A helical minibinder against a FlgN family protein

The starting design is a 70-residue minibinder that lays two helices against a helical FlgN family protein from Natranaerobius. All structures and binding outcomes here are computed rather than measured.

Target: MEKLNEWKQYLEQHRKLTKRFLHLTERQENLLNKEKIDECLNLFDKKKQVMDEITELQKTIAGYKEQYAHLVEEPLLSEIRELQSSSQENMETAMNKIENLEQEFNKRKLNIGEELKRVKQDKQTVNTYFSSKNKSKGEGVFFDKKS

Starting design: SRRRRRRRRRRRLRRRYERQVARFERLFEKFKKKLEKEGSPEELRLARRLYKILKALAFLRYPKDLFELD

Here is the predicted structure of the unmutated complex.
């Protein structure tokens, strides 16, 4: 009884952590939509911390499942399955949103790369001798493509 | 066993992620030192944002294998 209650408590904590991970991901989407890029990026440290907590907790939960699953009967079995399903839903939703974040960050990576080139080129106006203008016809730089 | 194979996969993915982040950090520190001597505040801001984006992309490319729910 005490061990099954501990297992359920770990599953409740796991659901809470996966919901927090989803919530942080949703905050990132909102911040990105508002063009608050640095605030969005600052959340990744916390997301990694939450992810590490989830990973460690999953090891603990697996141990309880392995050792005590044979003792579980209804209604506790259904409660455990609901907690696990809720956690899985939180993570699946977060992963779908992460795909969109990755696409957006890839675009912004390219834009920053070009902006850095533009700033450097303004400073290096007199030293343009090593520039390979038009020799790599739009293949290597996103903004060199003609429409 | 499936569990042993999955554990090895997770270790490989975590090591790859950690190596990638360490590489980005080293590159950023070299670039930061150059920009502190020769660059503008705007260049430094952009470089720092790029570094943070590269770290974010390394994190986002982890498959859900690291989130595995048993």
């Amino acid at each position: 009884m005490e061990k099954l209650n501990e297992w359920k408590q770990y599953l409740e904590q796991h659901r809470k952590l996966t919901k927090r991970f989803l919530h942080l991901t949703e905050r990132q989407e909102n911040l990105l939509n508002k063009e608050k890029i640095d605030e969005c990026l600052n959340l990744f440290d916390k997301k990694k911390q939450v992810m590490d907590e989830i990973t460690e907790l999953q090891k603990t939960i697996a141990g309880y499942k392995e050792q005590y699953a044979h003792l579980v009967e209804e209604p506790l079995l259904s409660e455990i399955r609901e907690l696990q399903s809720s956690s899985q839903e939180n993570m699946e939703t977060a992963m779908n949103k992460i795909e969109n974040l990755e696409q957006e960050f890839n675009k912004r990576k390219l834009n920053i790369g070009e902006e850095l080139k533009r700033v450097k080129q303004d400073k290096q106006t007199v030293n343009t001798y090593f520039s390979s203008k038009n020799k790599s016809k739009g293949e290597g730089v996103f903004f060199d493509k003609k429409s | 066993s499936r569990r042993r194979r999955r554990r090895r996969r997770r270790r490989r993915l975590r090591r790859r992620y950690e190596r990638q982040v360490a590489r980005f950090e080293r590159l950023f520190e070299k670039f930061k030192k150059k920009l502190e001597k020769e660059g503008s505040p705007e260049e430094l801001r952009l470089a720092r944002r790029l570094y943070k984006i590269l770290k974010a992309l390394a994190f986002l490319r982890y498959p859900k294998d690291l989130f595995e729910l048993d």

The binder's second helix makes most of the interface. Its I53, A56, L57, F59 and L60 cover the surface around target L41, F44 and F105, flanked by salt bridges to target D38 and E102. The first helix reaches target K48, D52 and E66. This design is our first baseline, and every change is to the binder.

1. Provided we change R to K at position 49, L to E at 57 and F to N at 67, the predicted hold loosens sharply. K49 drops the salt bridge to target D38, E57 trades packing on target E102, F105 and N106 for a bridge to K109, and N67 leaves target M51 and M91 for M95. The pose shifts, and the new charge pair probably cannot repay the lost packing.

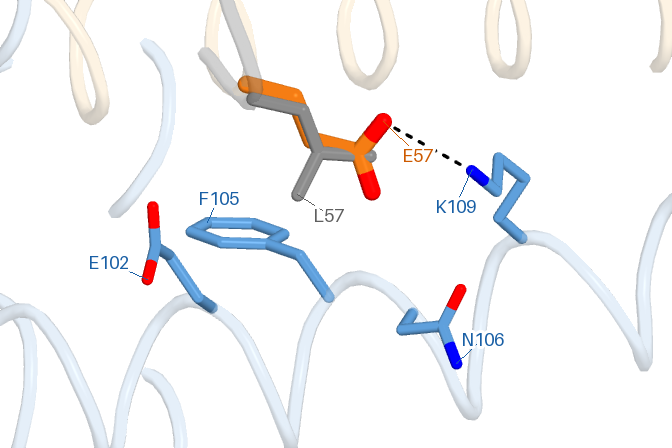
L to E at 57 beside target E102, F105, N106 and K109, with the old side chain gray, the new orange and the target's residues blue. In every panel, a dashed line is a polar contact in that particular model; the text counts only contacts that most of the models share.

2. Here's the takeaway for S to F at position 40 with I to L at 53: predicted binding deteriorates. F40, in the loop, gains target K123, while L53 keeps target L41, F105 and R108 but loses K109. Isoleucine's branching may fit better, though either change could be responsible.

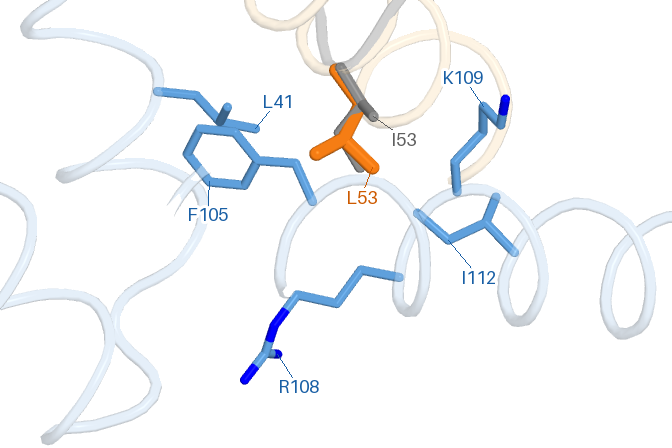
I to L at 53 among target L41, F105, R108 and K109.

3. The verdict on K to W at position 64, L to D at 66 and L to E at 69 is reduced predicted binding. W64 settles against target K48, M51 and M95, but neither acid finds a lasting partner, and position 69 releases target Q88 and M91. The binder moves, perhaps because carboxylates suit this methionine-rich patch poorly.

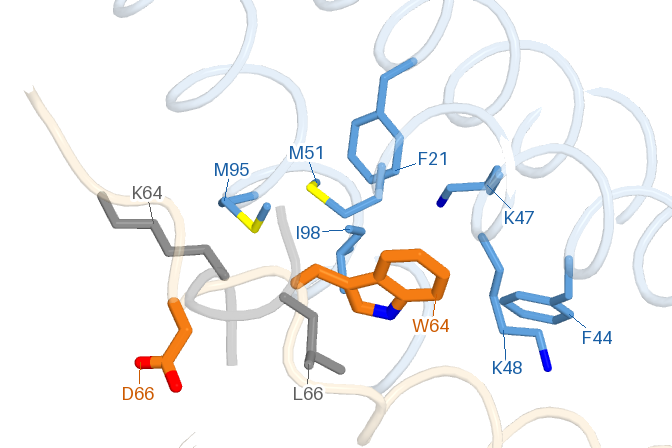
K to W at 64 and L to D at 66 near target K48, M51 and M95, with the old binder superposed on the new pose.

4. Bearing S to D at position 40 and R to F at 61, the binder is predicted to bind far less strongly. D40 only grazes target V119 and K123. F61 gives up the salt bridge to target E102 and finds nothing in return, suggesting that this acidic edge prefers a cation.

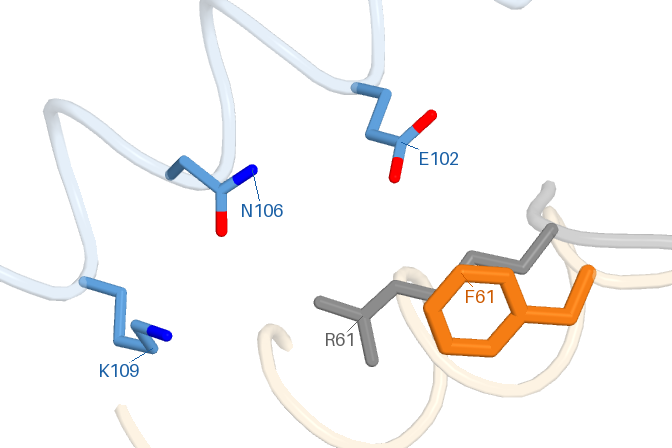
R to F at 61 near target E102, N106 and K109.

5. With L to I at position 57, L to F at 60 and E to D at 68, the modelled grip loosens greatly. I57 loses target E102, F60 keeps leucine's partners, and position 68 stays off the interface. The contacts hardly explain so large a drop.

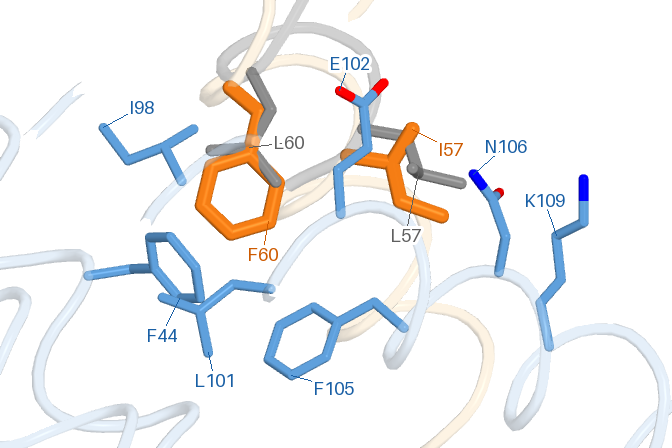
L to F at 60 and L to I at 57 against target F44, L101, E102 and F105.

6. For L to E at position 66 and F to K at 67, the takeaway is much poorer predicted binding. E66 merely brushes the target, and K67 exchanges target M51 and M91 for M95. The pose shifts, separating binder Y17 from target K48 and binder I53 from target L41. Charges again seem poor substitutes for hydrophobic residues at this end.

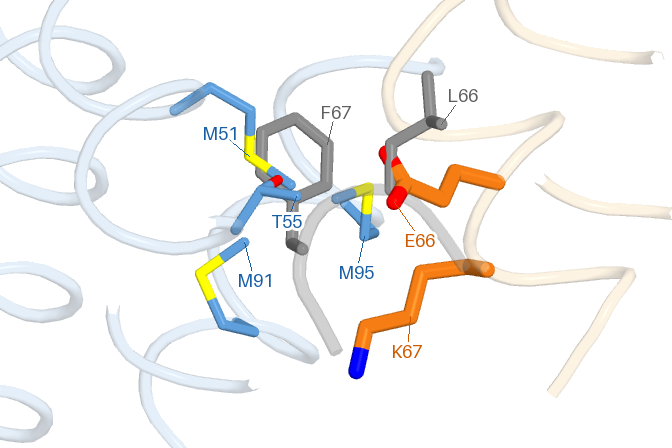
F to K at 67 and L to E at 66 near target M51, M91 and M95, with the old binder overlaid on the new pose.

7. The computed verdict on L to M at position 46, K to W at 52 and E to N at 68 is reduced binding. M46 loses target I112, and N68 remains unengaged. W52 forfeits the hydrogen bond to target N42 and scarcely reaches L41, so a bulky ring may be ill suited to this polar rim.

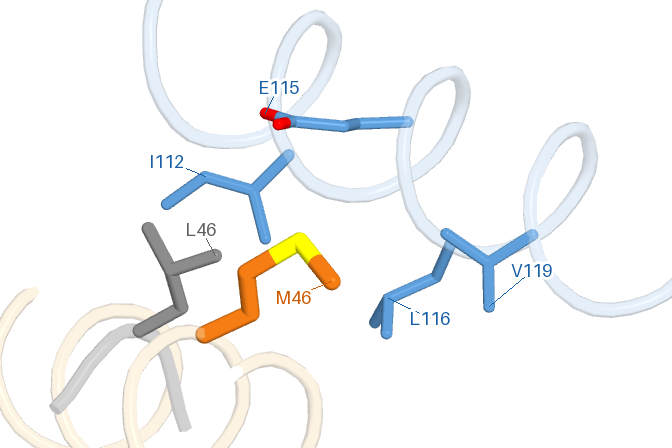
L to M at 46 beside target I112, E115 and L116.

8. Carrying R to K at position 10 and K to R at 52, the binder is expected to bind more strongly. R52 retains target L41 and N42 and adds a salt bridge to D38, as its broad guanidinium group allows. That is the likelier cause, since K10 only skims target Q58, but the changes are not tested apart. Both enter the baseline.

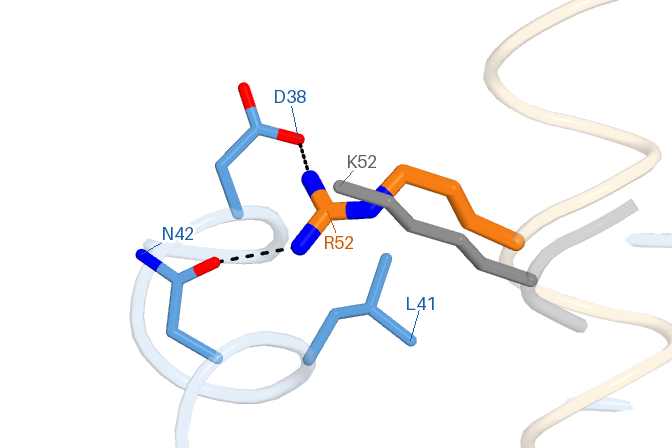
K to R at 52 with target D38, L41 and N42.

9. Provided E to Q at position 43 and L to P at 50 are present, the predicted hold loosens. Q43 loses the salt bridge to target K123, and P50 swaps target K109 for L116. Binder L46 also lets go of target E115 and L116, possibly because proline, lacking a backbone NH, distorts the second helix.

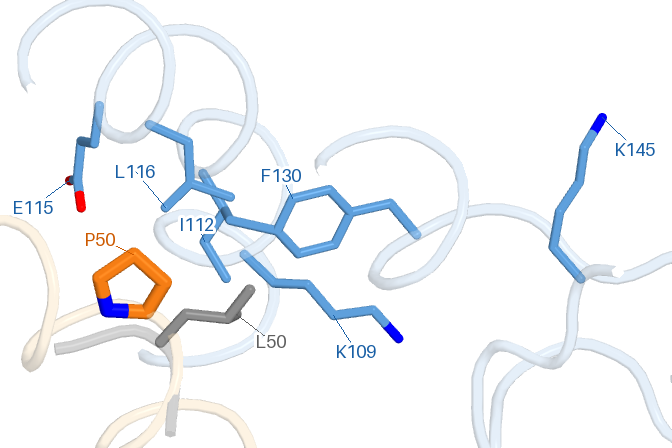
L to P at 50 near target K109, I112 and L116.

10. The takeaway for K to M at position 10, L to E at 57 and L to I at 66 is that modelled binding deteriorates. M10 gains target T55 and I66 gains target M51, but E57 again abandons target E102, F105 and N106 for K109. Uncovering the target's F105 ring plausibly outweighs those gains.

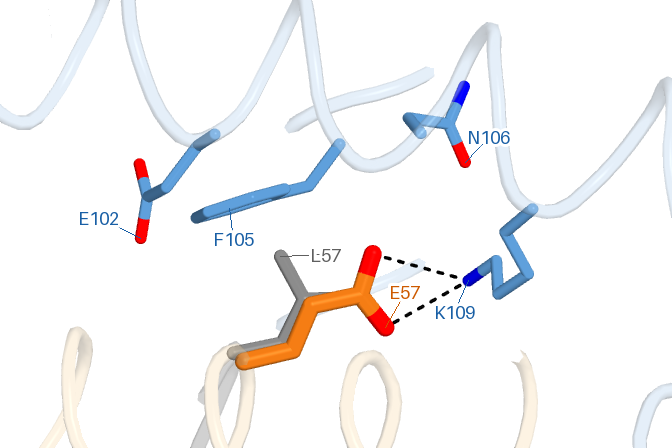
L to E at 57 with target E102, F105, N106 and K109.

11. On F to Y at position 24, L to F at 57 and Y to Q at 62, the verdict is weaker predicted binding. Y24 hydrogen-bonds to the backbone of target F142, F57 adds target K109, and Q62 grazes target M95. However, binder Y17 loses target K48 and binder L60 loses target L101, so the additions may compromise the existing fit.

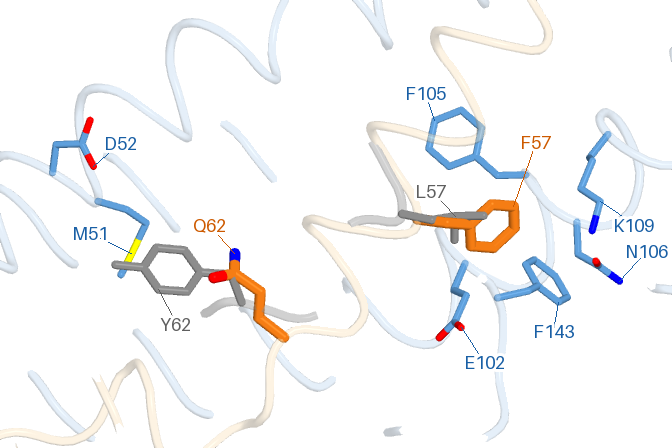
L to F at 57 and Y to Q at 62 with target M51, D52, F105 and K109.

12. Bearing R to K at position 49, L to M at 57 and R to S at 61, the binder has far lower predicted affinity. K49 loses the bridge to target D38, and M57 slips off target E102. Position 61 only brushes that glutamate both before and after, so the contacts explain the size of the drop only partly.

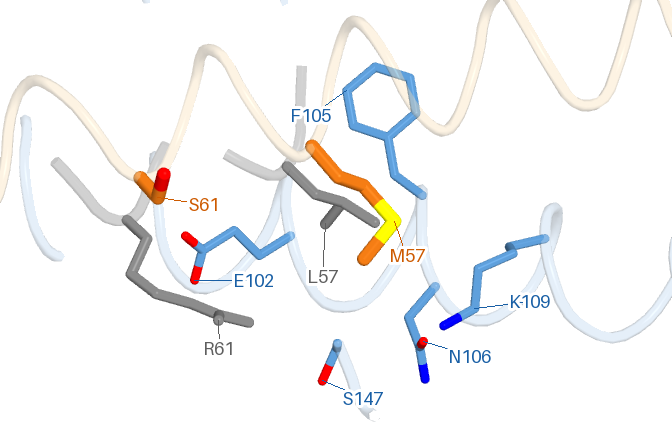
L to M at 57 and R to S at 61 near target E102, F105 and N106.

13. With Y to R at position 17, L to F at 57 and F to L at 59, the computed hold slackens greatly. R17 leaves target K48, L59 loses target K47, and F57 keeps leucine's partners. Removing aromatic packing around target K48 may contribute, though a shifted pose makes the cause hard to assign.

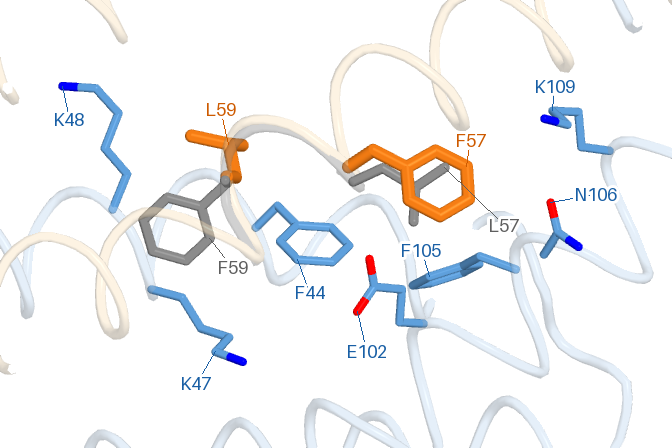
L to F at 57 and F to L at 59 near target F44, K47, K48 and F105, with the old binder superposed on the new pose.

14. Here's the takeaway for R to T at position 3, R to F at 7 and R to A at 11: predicted binding improves. T3 surrenders the bridge to target E66, and position 11 still has no partner. Where R7 was unengaged, F7 lies against target Q58, K59 and A62. Packing on their aliphatic portions may help, as may thinning the first helix's crowded positive charge. This variant becomes the baseline.

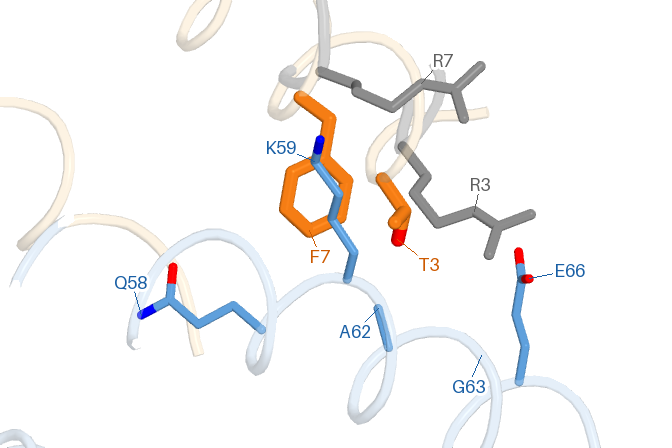
R to T at 3 and R to F at 7 beside target Q58, K59, A62 and E66.

15. The verdict on R to L at position 49, F to K at 59 and L to I at 60 is improved predicted binding. L49 keeps target I112 but releases D38, which binder R52 still pairs with. Binder K59 retains target F44 and trades F21, K47 and K48 for a salt bridge to D45, while I60 loses only target I98. The pose shifts, bringing binder F7 and K10 onto target T55. The new bridge and reseating may both help, and all three changes join the baseline.

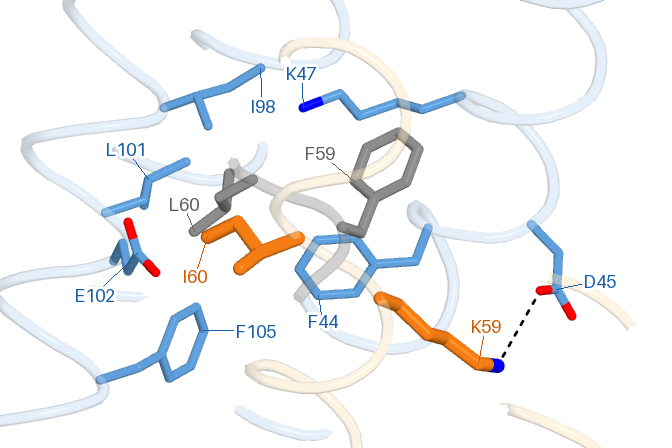
L to I at 60 and F to K at 59 with target F44, D45, I98 and F105.

16. Carrying E to D at position 18, A to V at 47 and K to F at 59, the binder is predicted to bind less strongly. The shorter D18 loses the salt bridge to target K48, while V47 picks up target L116. F59 regains target K47 and K48 at the expense of D45. The added packing apparently fails to replace the lost charge pairs.

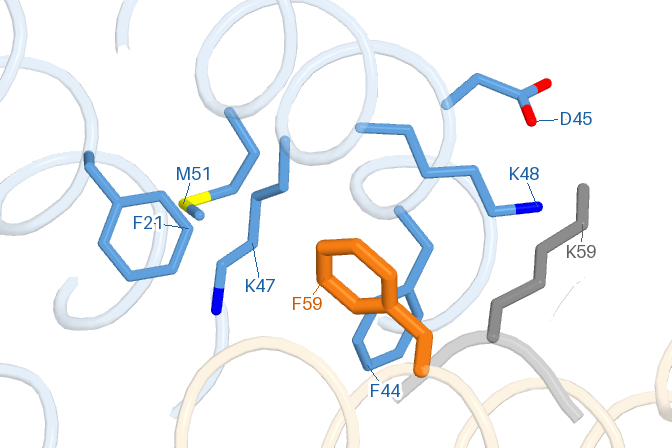
K to F at 59 among target F44, D45, K47 and K48.

The best design is variant 15, which also carries the changes of variants 8 and 14. It is predicted to bind far better than the start, with a confidently modelled interface.

Final design: SRTRRRFRRKARLRRRYERQVARFERLFEKFKKKLEKEGSPEELRLARLLYRILKALAKIRYPKDLFELD

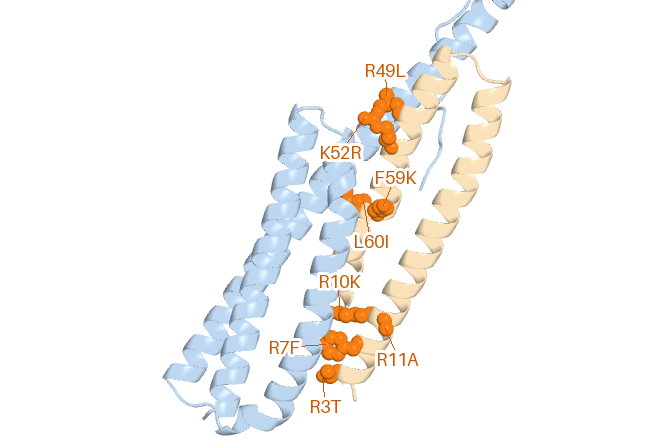
The final complex, with the target pale blue, the binder pale orange and side chains that differ from the start as orange spheres.

The predictions favor a compact aliphatic core, with binder I53, A56, L57 and I60 covering the area around target F44 and F105. Leucines at 46, 49 and 50 extend it toward target I112 and L116, and binder L66 and F67 cover the target's methionines. Every variant replacing L57 fares worse, although each carries other changes too.

Around that core, they favor long, complementary charges: binder R52 for target D38, binder K59 for target D45, binder R61 for target E99 and E102, and binder E18 for target K48. The first helix appears to suit an aromatic residue at 7 and fewer idle arginines. Since no change is tested alone, these preferences are inferences. The predictions argue against proline at 50, tryptophan at 52, acid or aromatic bulk at 57, and charges at 66 and 67.